# A nanobody at a tryptophan on a DNA alkylation repair protein

Let us start with a tryptophan. It sat on a helix of our target, a DNA alkylation repair protein from Lactobacillaceae, and offered its broad ring to the CDR2 and CDR3 loops of a nanobody. Every structure and every statement about binding here came from a computer prediction, and nothing was measured at the bench.

The target, possibly just one domain of the protein: MPDLFLPVQPANQAAMVAYMRHQFKFLGVRAGERRQLTQPYLKTSQTLTSTELQDWLVFYYGQPFREYHYVAIDLALANVRRLTPSQYEWCRQQVTHNAWWDSVDSWRKLLATYIEQQQHCQNWGQHIYKHQIFGFGGLALSYSWAAGK

The starting nanobody: QVQLVESGGGLVQAGGSLTLSCVASGRTSSLSRMGWFRQAPGKEREFVAAILWREGVTNYADSVKGRFTISRDDAKNTVYLQMNSLKPEETAVYYCAADDSAEYDMDPDDVEYWGQGTQVTVSS

Co-folded model of the target and the binder:
């Protein structure tokens, strides 16, 4: 497991929790600071075996603080070109776990990126993609957003 | 491609009010969030306000809370910034911004589309 440590930023915690309607706990790390702290780990993750990468994804997405959920999604996106079909399926299943508008939007970006790559290298059914995205309740996802990126 | 066009800037006396508009055109269905930044001469561009397009959730810089209100009109693909009780230090070029994030922060380094900017001048 990596030794990535995100600090506690108490001054920001209440506002970030309230913004997400008290659905999640936050350390208080703003996006810019999180990007700076995580960037070396995202880069290192690109040299992991598929098994090691999966261990990181499961570990961070299982953490109690929301910023680590963002880290897990960022790790998957940083490795999107080499995700195995089973890892992609795992990511797709996470859309309904810890789900709120922020994570659904981030997973949507990952899923779209993966599909665009597969359309270059292998045939990927638009029907399957639309069914999985359209079936997610409550939060709107655009199944055509892959073409806009 | 998305294009953002601001309007409504101008000269106003301190304590006055002004409404900025930003019209989005093009492939706007790819956007999750629109917002406003401002840049005073010699300073960095700073966050002012943002709104999640589908959810309507708003966020404001501490310096403008209670005085500024961001809103949207879906029919016109337009975002508004109502600025009340304006202060001279709020003189700046105001930029409309758009991205596809729904996190707490709207980070200027992650903004996908910027408008051209509209000048707001608050006189003493």

Residues are numbered straight along each chain, with no antibody scheme. Our tryptophan was the target's Trp101, and the site also included Tyr19 and the basic residues Arg30, Arg34 and Arg35. Each round made substitutions in the best nanobody so far, which I will call the parent.

## The middle of CDR3

Round 1 changed the binder's glutamate 103 to aspartate and tyrosine 104 to glutamate. Glu103 had formed a salt bridge with the target's Arg34 and touched its Tyr70, while Tyr104 lay against the target's Ala15, Met16, Tyr19 and Arg30. Predicted affinity fell sharply, and no reliable pose emerged. A shorter acid may have struggled to reach Arg34, and glutamate was probably a poor replacement for a ring on a largely nonpolar patch.

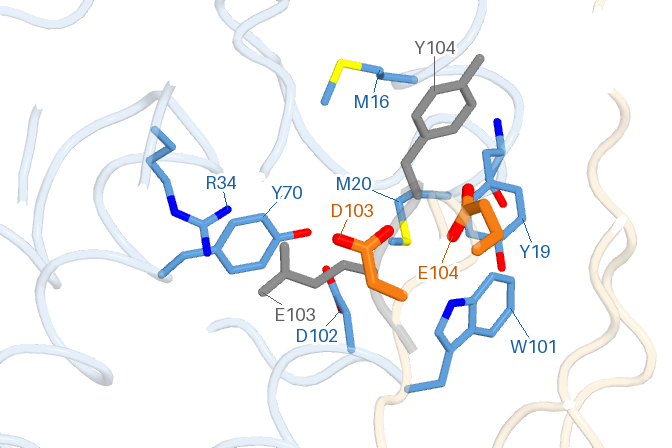
Tyrosine 104 to glutamate and glutamate 103 to aspartate, laid onto the parent's pose near the target's Tyr19, Arg34 and Tyr70, with old side chains gray, new ones orange and target residues blue. Each close-up shows one of several predicted models, with close polar atoms joined by dashes; the text counts only contacts that most of the models share.

In round 2, alanine 102 went to aspartate, tyrosine 104 to valine and glutamate 112 to proline. The binder's Ala102 had touched the target's Trp101 and Asp102, hydrogen bonding to the tryptophan through its backbone; Glu112 had no steady partner. The modelled interaction got much weaker, with no trustworthy placement. Plausibly the new acid was repelled by the target's aspartate, or valine covered too little of the tyrosine's patch.

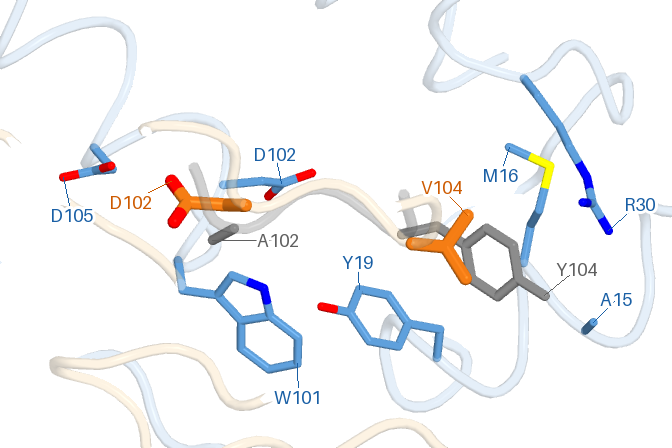
Alanine 102 to aspartate and tyrosine 104 to valine, with the target's Met16, Tyr19, Trp101 and Asp102.

Round 3 took leucine 52 to valine, valine 57 to leucine and tyrosine 104 to lysine. Both CDR2 residues had rested on the target's Trp101, and Val57 also met its Tyr19. This was predicted to weaken binding greatly, and the pose was again uncertain. Lysine would have brought positive charge near the target's Arg30, though the CDR2 substitutions could have shared the blame.

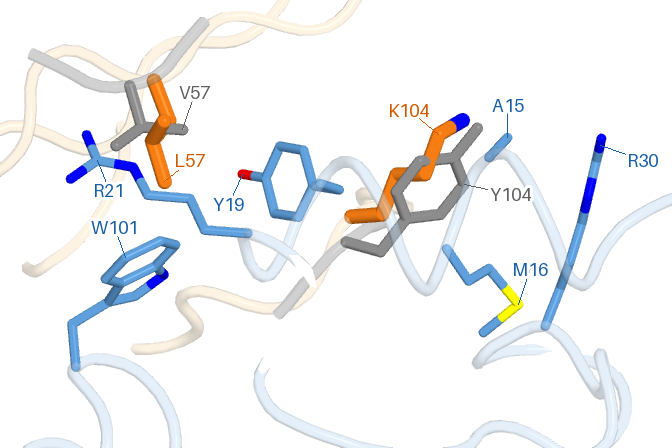
Tyrosine 104 to lysine and valine 57 to leucine, with the target's Tyr19, Arg30 and Trp101.

## CDR2 and its neighbours

With the starting design still the parent, round 4 changed leucine 52 to isoleucine, arginine 54 to lysine and aspartate 100 to glycine. Leu52 had leaned on the target's Trp101, Arg54 had grazed its Ala140, and Asp100 had paired with its Lys109. Predicted affinity was higher, and this became the parent.

Ile52 only brushed the target's Tyr19, and Lys54 and Gly100 held no steady contacts. The binder's Asp107 gained a hydrogen bond to the backbone of target Gly32, while the binder's Asp105 lost some contact with target Ala31. Perhaps glycine let CDR3 settle differently, but the contacts did not clearly explain the gain.

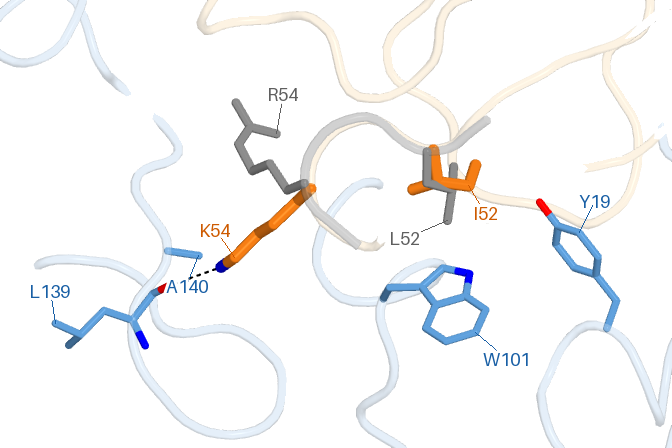
Arginine 54 to lysine and leucine 52 to isoleucine, with the target's Tyr19, Trp101 and Ala140.

Round 5 brought arginine 27 to lysine, valine 57 to phenylalanine and threonine 58 to leucine. Arg27, in CDR1, had a salt bridge to the target's Glu116; Val57 met its Tyr19 and Trp101, and Thr58 skimmed Tyr19. The modelled interaction weakened greatly. Lys27 lost the bridge, Leu58 found no partner, and Phe57 additionally reached the target's Arg21. The pose shifted, costing the binder its Asn59 contact with Tyr19 and its Ala102 hydrogen bond to Trp101. The big ring may have pushed the nanobody out of register.

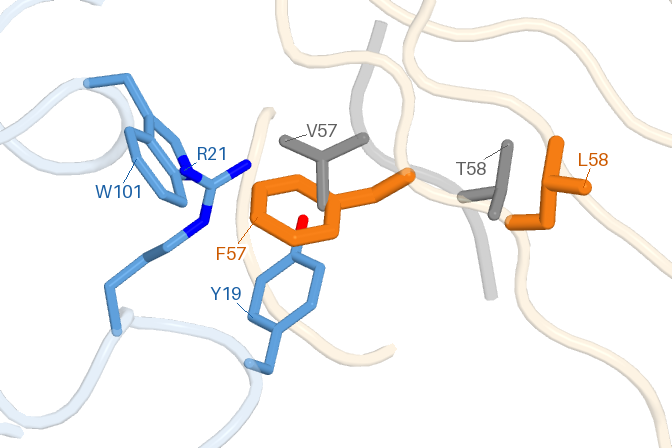
Valine 57 to phenylalanine and threonine 58 to leucine, with the target's Tyr19, Arg21 and Trp101.

## CDR3, the arginines and the rim

Round 6 changed glutamate 103 to serine and tyrosine 104 to phenylalanine, at the positions facing the target's Arg34 and its patch around Met16. Predicted affinity was far lower, and the nanobody could not be placed with confidence. Serine could not supply the salt bridge and phenylalanine lacked the hydroxyl, so either loss might have mattered.

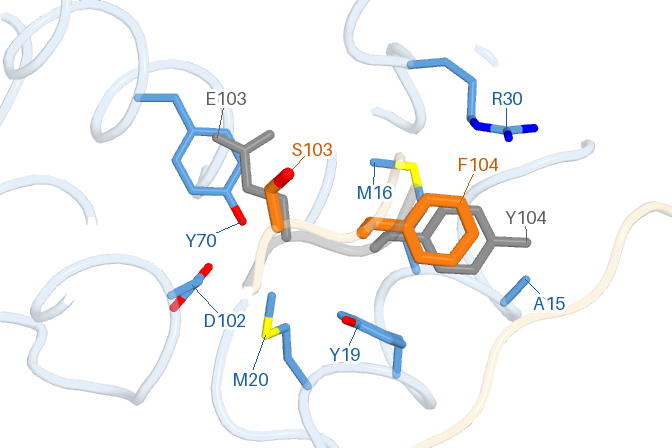
Tyrosine 104 to phenylalanine and glutamate 103 to serine, with the target's Met16, Tyr19, Arg30 and Tyr70.

For round 7, serine 29 went to glutamate and aspartate 110 to glutamate. Ser29 had no steady contact, whereas Asp110 paired with the target's Arg35. These substitutions were predicted to weaken binding. Glu29 grazed the target's Arg108, and Glu110 kept the bridge while lying along Arg35. The binder's Asp105 regained its contact with Ala31, but its Asp107 lost the bond to Gly32, so the longer acid may have nudged the loop.

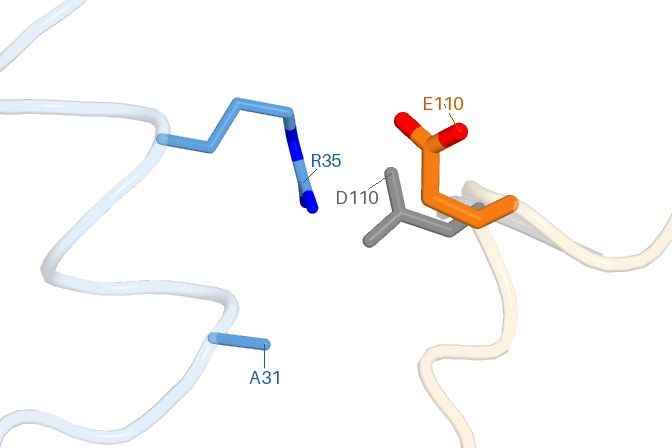
Aspartate 110 to glutamate, with the target's Ala31 and Arg35.

Round 8 took serine 32 to glutamine and glutamate 55 to proline. The binder's Ser32 had hydrogen bonded to the target's Asp105, and Glu55 had lain against Trp101. The modelled interaction got weaker. Both replacements still touched those partners, but Gln32 made no hydrogen bond. That loss, or a stiffer CDR2, could account for the result.

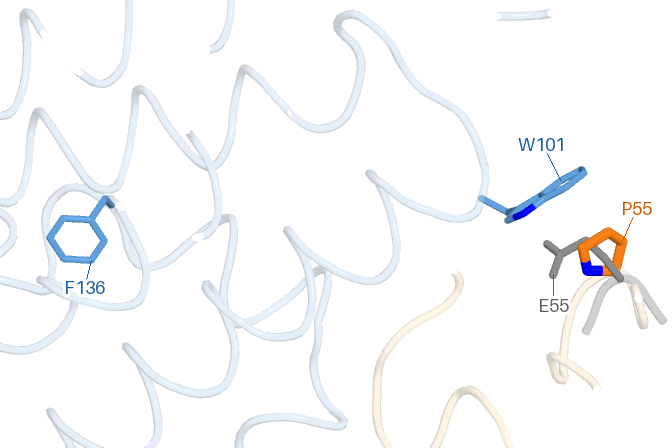
Glutamate 55 to proline, with the target's Trp101 and Phe136.

In round 9, serine 29 became glycine and asparagine 59 became leucine. Only Asn59 had a steady partner, the target's Tyr19. Predicted affinity dropped a long way. Leu59 still touched Tyr19, and the backbone of the binder's Glu103 gained a bond to it. However, the binder's Asp105, Asp107 and Asp109 lost polar links to the target's Ala31, Gly32 and Arg35, respectively. That loosening probably hurt, though why these substitutions caused it was unclear.

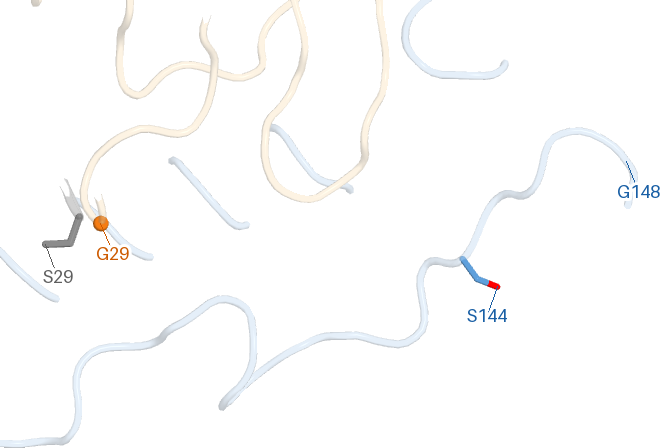
Serine 29 to glycine, with the target's Ser144 and Gly148.

Round 10 changed alanine 102 to proline, tyrosine 104 to phenylalanine and aspartate 107 to asparagine. Ala102 had bonded to the target's Trp101, Tyr104 had spanned Ala15, Met16, Tyr19 and Arg30, and Asp107 had held Gly32 and Arg35. The prediction was for much weaker binding. Pro102, which has no backbone NH, lost the Trp101 bond, and Phe104 no longer reached Arg30. Neutral Asn107 only skimmed its partners, and the binder's Asp109 also let go of Arg35. New backbone bonds to the target's Tyr19 and Lys109 apparently could not compensate.

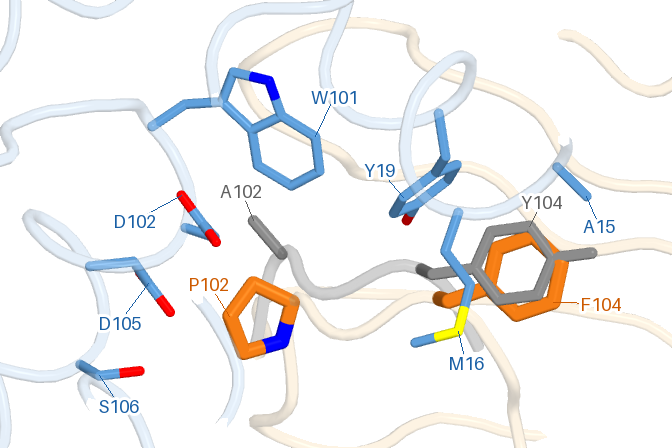
Alanine 102 to proline and tyrosine 104 to phenylalanine, with the target's Met16, Tyr19 and Trp101.

## Around Tyr19 and Trp101

Round 11 took asparagine 59 to tyrosine and tyrosine 104 to asparagine; both old residues had touched the target's Tyr19. Predicted affinity was lower. In a shifted pose, Tyr59 still met Tyr19, and Asn104 touched Arg30 and bonded to Tyr19 and Ala31, but left Ala15 and Met16. The binder's Val57 came off Tyr19 and its Ala102 off Trp101. Fresh polar contacts, including a bridge from binder Glu55 to target Arg108, seemed not to repay the lost packing.

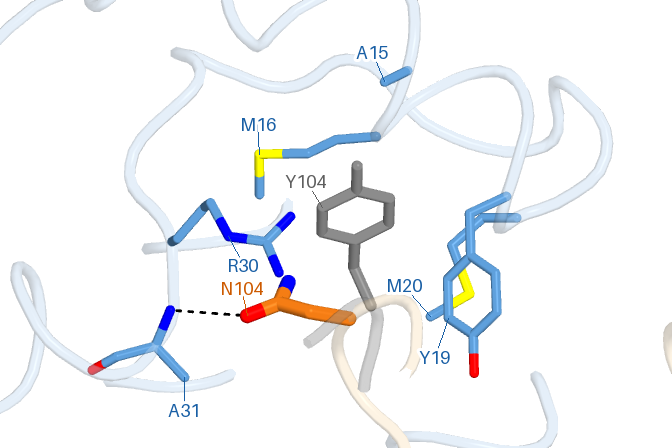
Tyrosine 104 to asparagine, with the target's Ala15, Met16, Tyr19, Arg30 and Ala31.

In round 12, glutamate 55 went to arginine and valine 57 to glycine. Both had touched the target's Trp101, and Val57 also its Tyr19. The modelled interaction became far weaker. Arg55 stayed on Trp101, but Gly57 scarcely reached Tyr19, and the binder's Asn59 lost that ring too. Removing the valine side chain probably left a gap beside the aromatics.

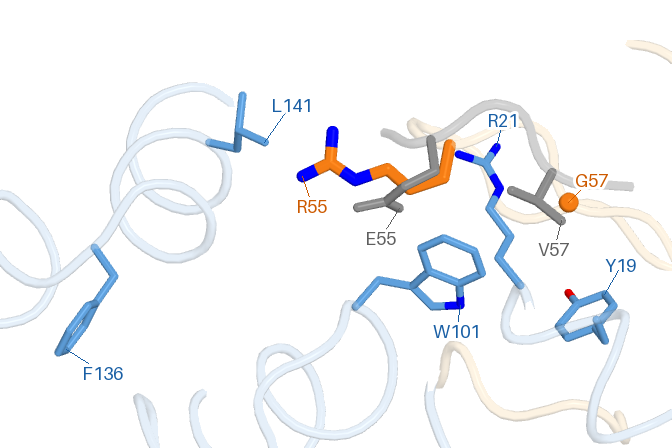
Glutamate 55 to arginine and valine 57 to glycine, with the target's Tyr19, Arg21 and Trp101.

Round 13 paired glutamate 55 to arginine with alanine 102 to serine. Both old residues had lain on the target's Trp101, and Ala102 also touched its Asp102 and Asp105. The pair was predicted to strengthen binding and was carried into the new parent. Arg55 remained against Trp101. Ser102 kept the backbone bond and added hydrogen bonds to the backbone of Trp101 and to the target's Asp105. A small hydroxyl seemed to suit this polar spot, although neither substitution was tested alone. Arg55's presence here also pointed to Gly57 as the likelier problem in round 12.

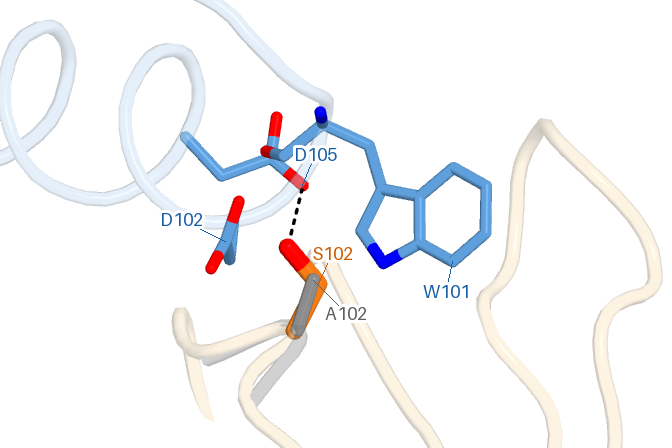
Alanine 102 to serine, with the target's Trp101, Asp102 and Asp105.

Round 14 changed arginine 27 to asparagine and valine 57 to isoleucine, at the contacts with the target's Glu116 and with its Tyr19 and Trp101. Predicted affinity was essentially unchanged, and the parent stayed. Asn27 lost the salt bridge, while Ile57 kept both rings. Either the bridge mattered little or the isoleucine offset its loss.

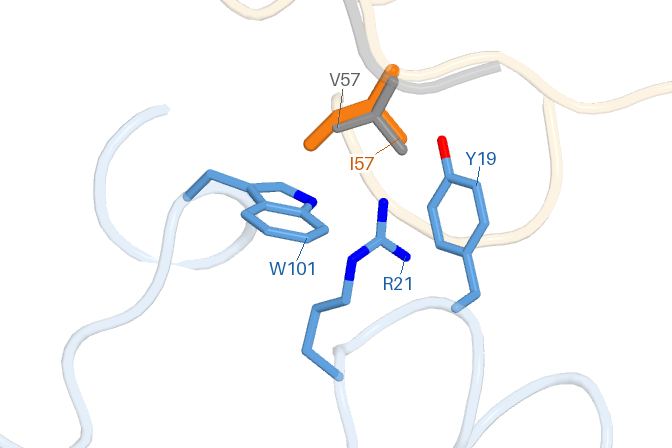
Valine 57 to isoleucine, with the target's Tyr19, Arg21 and Trp101.

Round 15 took serine 102 to aspartate and aspartate 110 to asparagine. Ser102 had bonded to the target's Trp101 and Asp105, and Asp110 to its Arg35. This was predicted to weaken binding severely, and no dependable pose remained. As in round 2, the acid would have faced the target's own aspartates, and here a salt bridge was removed as well.

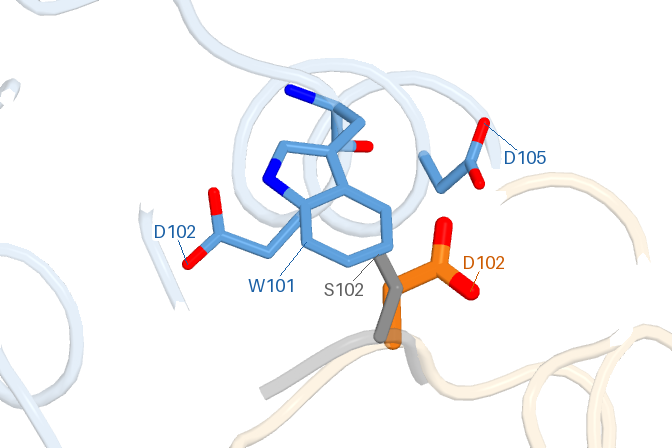
Serine 102 to aspartate, with the target's Trp101, Asp102 and Asp105.

## The whole interface

The best design came from round 13, carrying Ile52, Lys54, Arg55, Gly100 and Ser102. Its interface was modelled with confidence, and its predicted affinity was higher than the starting nanobody's.

Its sequence: QVQLVESGGGLVQAGGSLTLSCVASGRTSSLSRMGWFRQAPGKEREFVAAIIWKRGVTNYADSVKGRFTISRDDAKNTVYLQMNSLKPEETAVYYCAADGSSEYDMDPDDVEYWGQGTQVTVSS

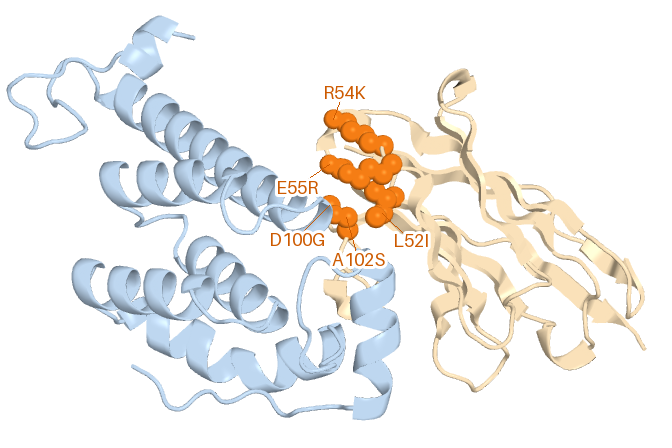
The final complex, with the target pale blue, the binder pale orange and side chains that differ from the start as orange spheres.

So what did this target want? Substitutions always came in groups, so the lessons are inferences. Against the target's Tyr19 and Trp101, the predictions favored branched nonpolar side chains: isoleucine at binder position 52, which met both rings in the final model, and valine or isoleucine at 57. They favored tyrosine at 104, since every variant replacing it had lower predicted affinity. Near the target's Asp105, they favored small hydroxyl-bearing residues, the binder's Ser32 and Ser102.

The target's arginines called for acids on the binder: Glu103 for Arg34, Asp105 for Arg30, and Asp107, Asp109 and Asp110 for Arg35. The bridges from binder positions 27 and 100 looked more dispensable. The predictions argued against aspartate or proline at 102, glycine or a bulky ring at 57, and neutralizing the CDR3 acids that faced those arginines.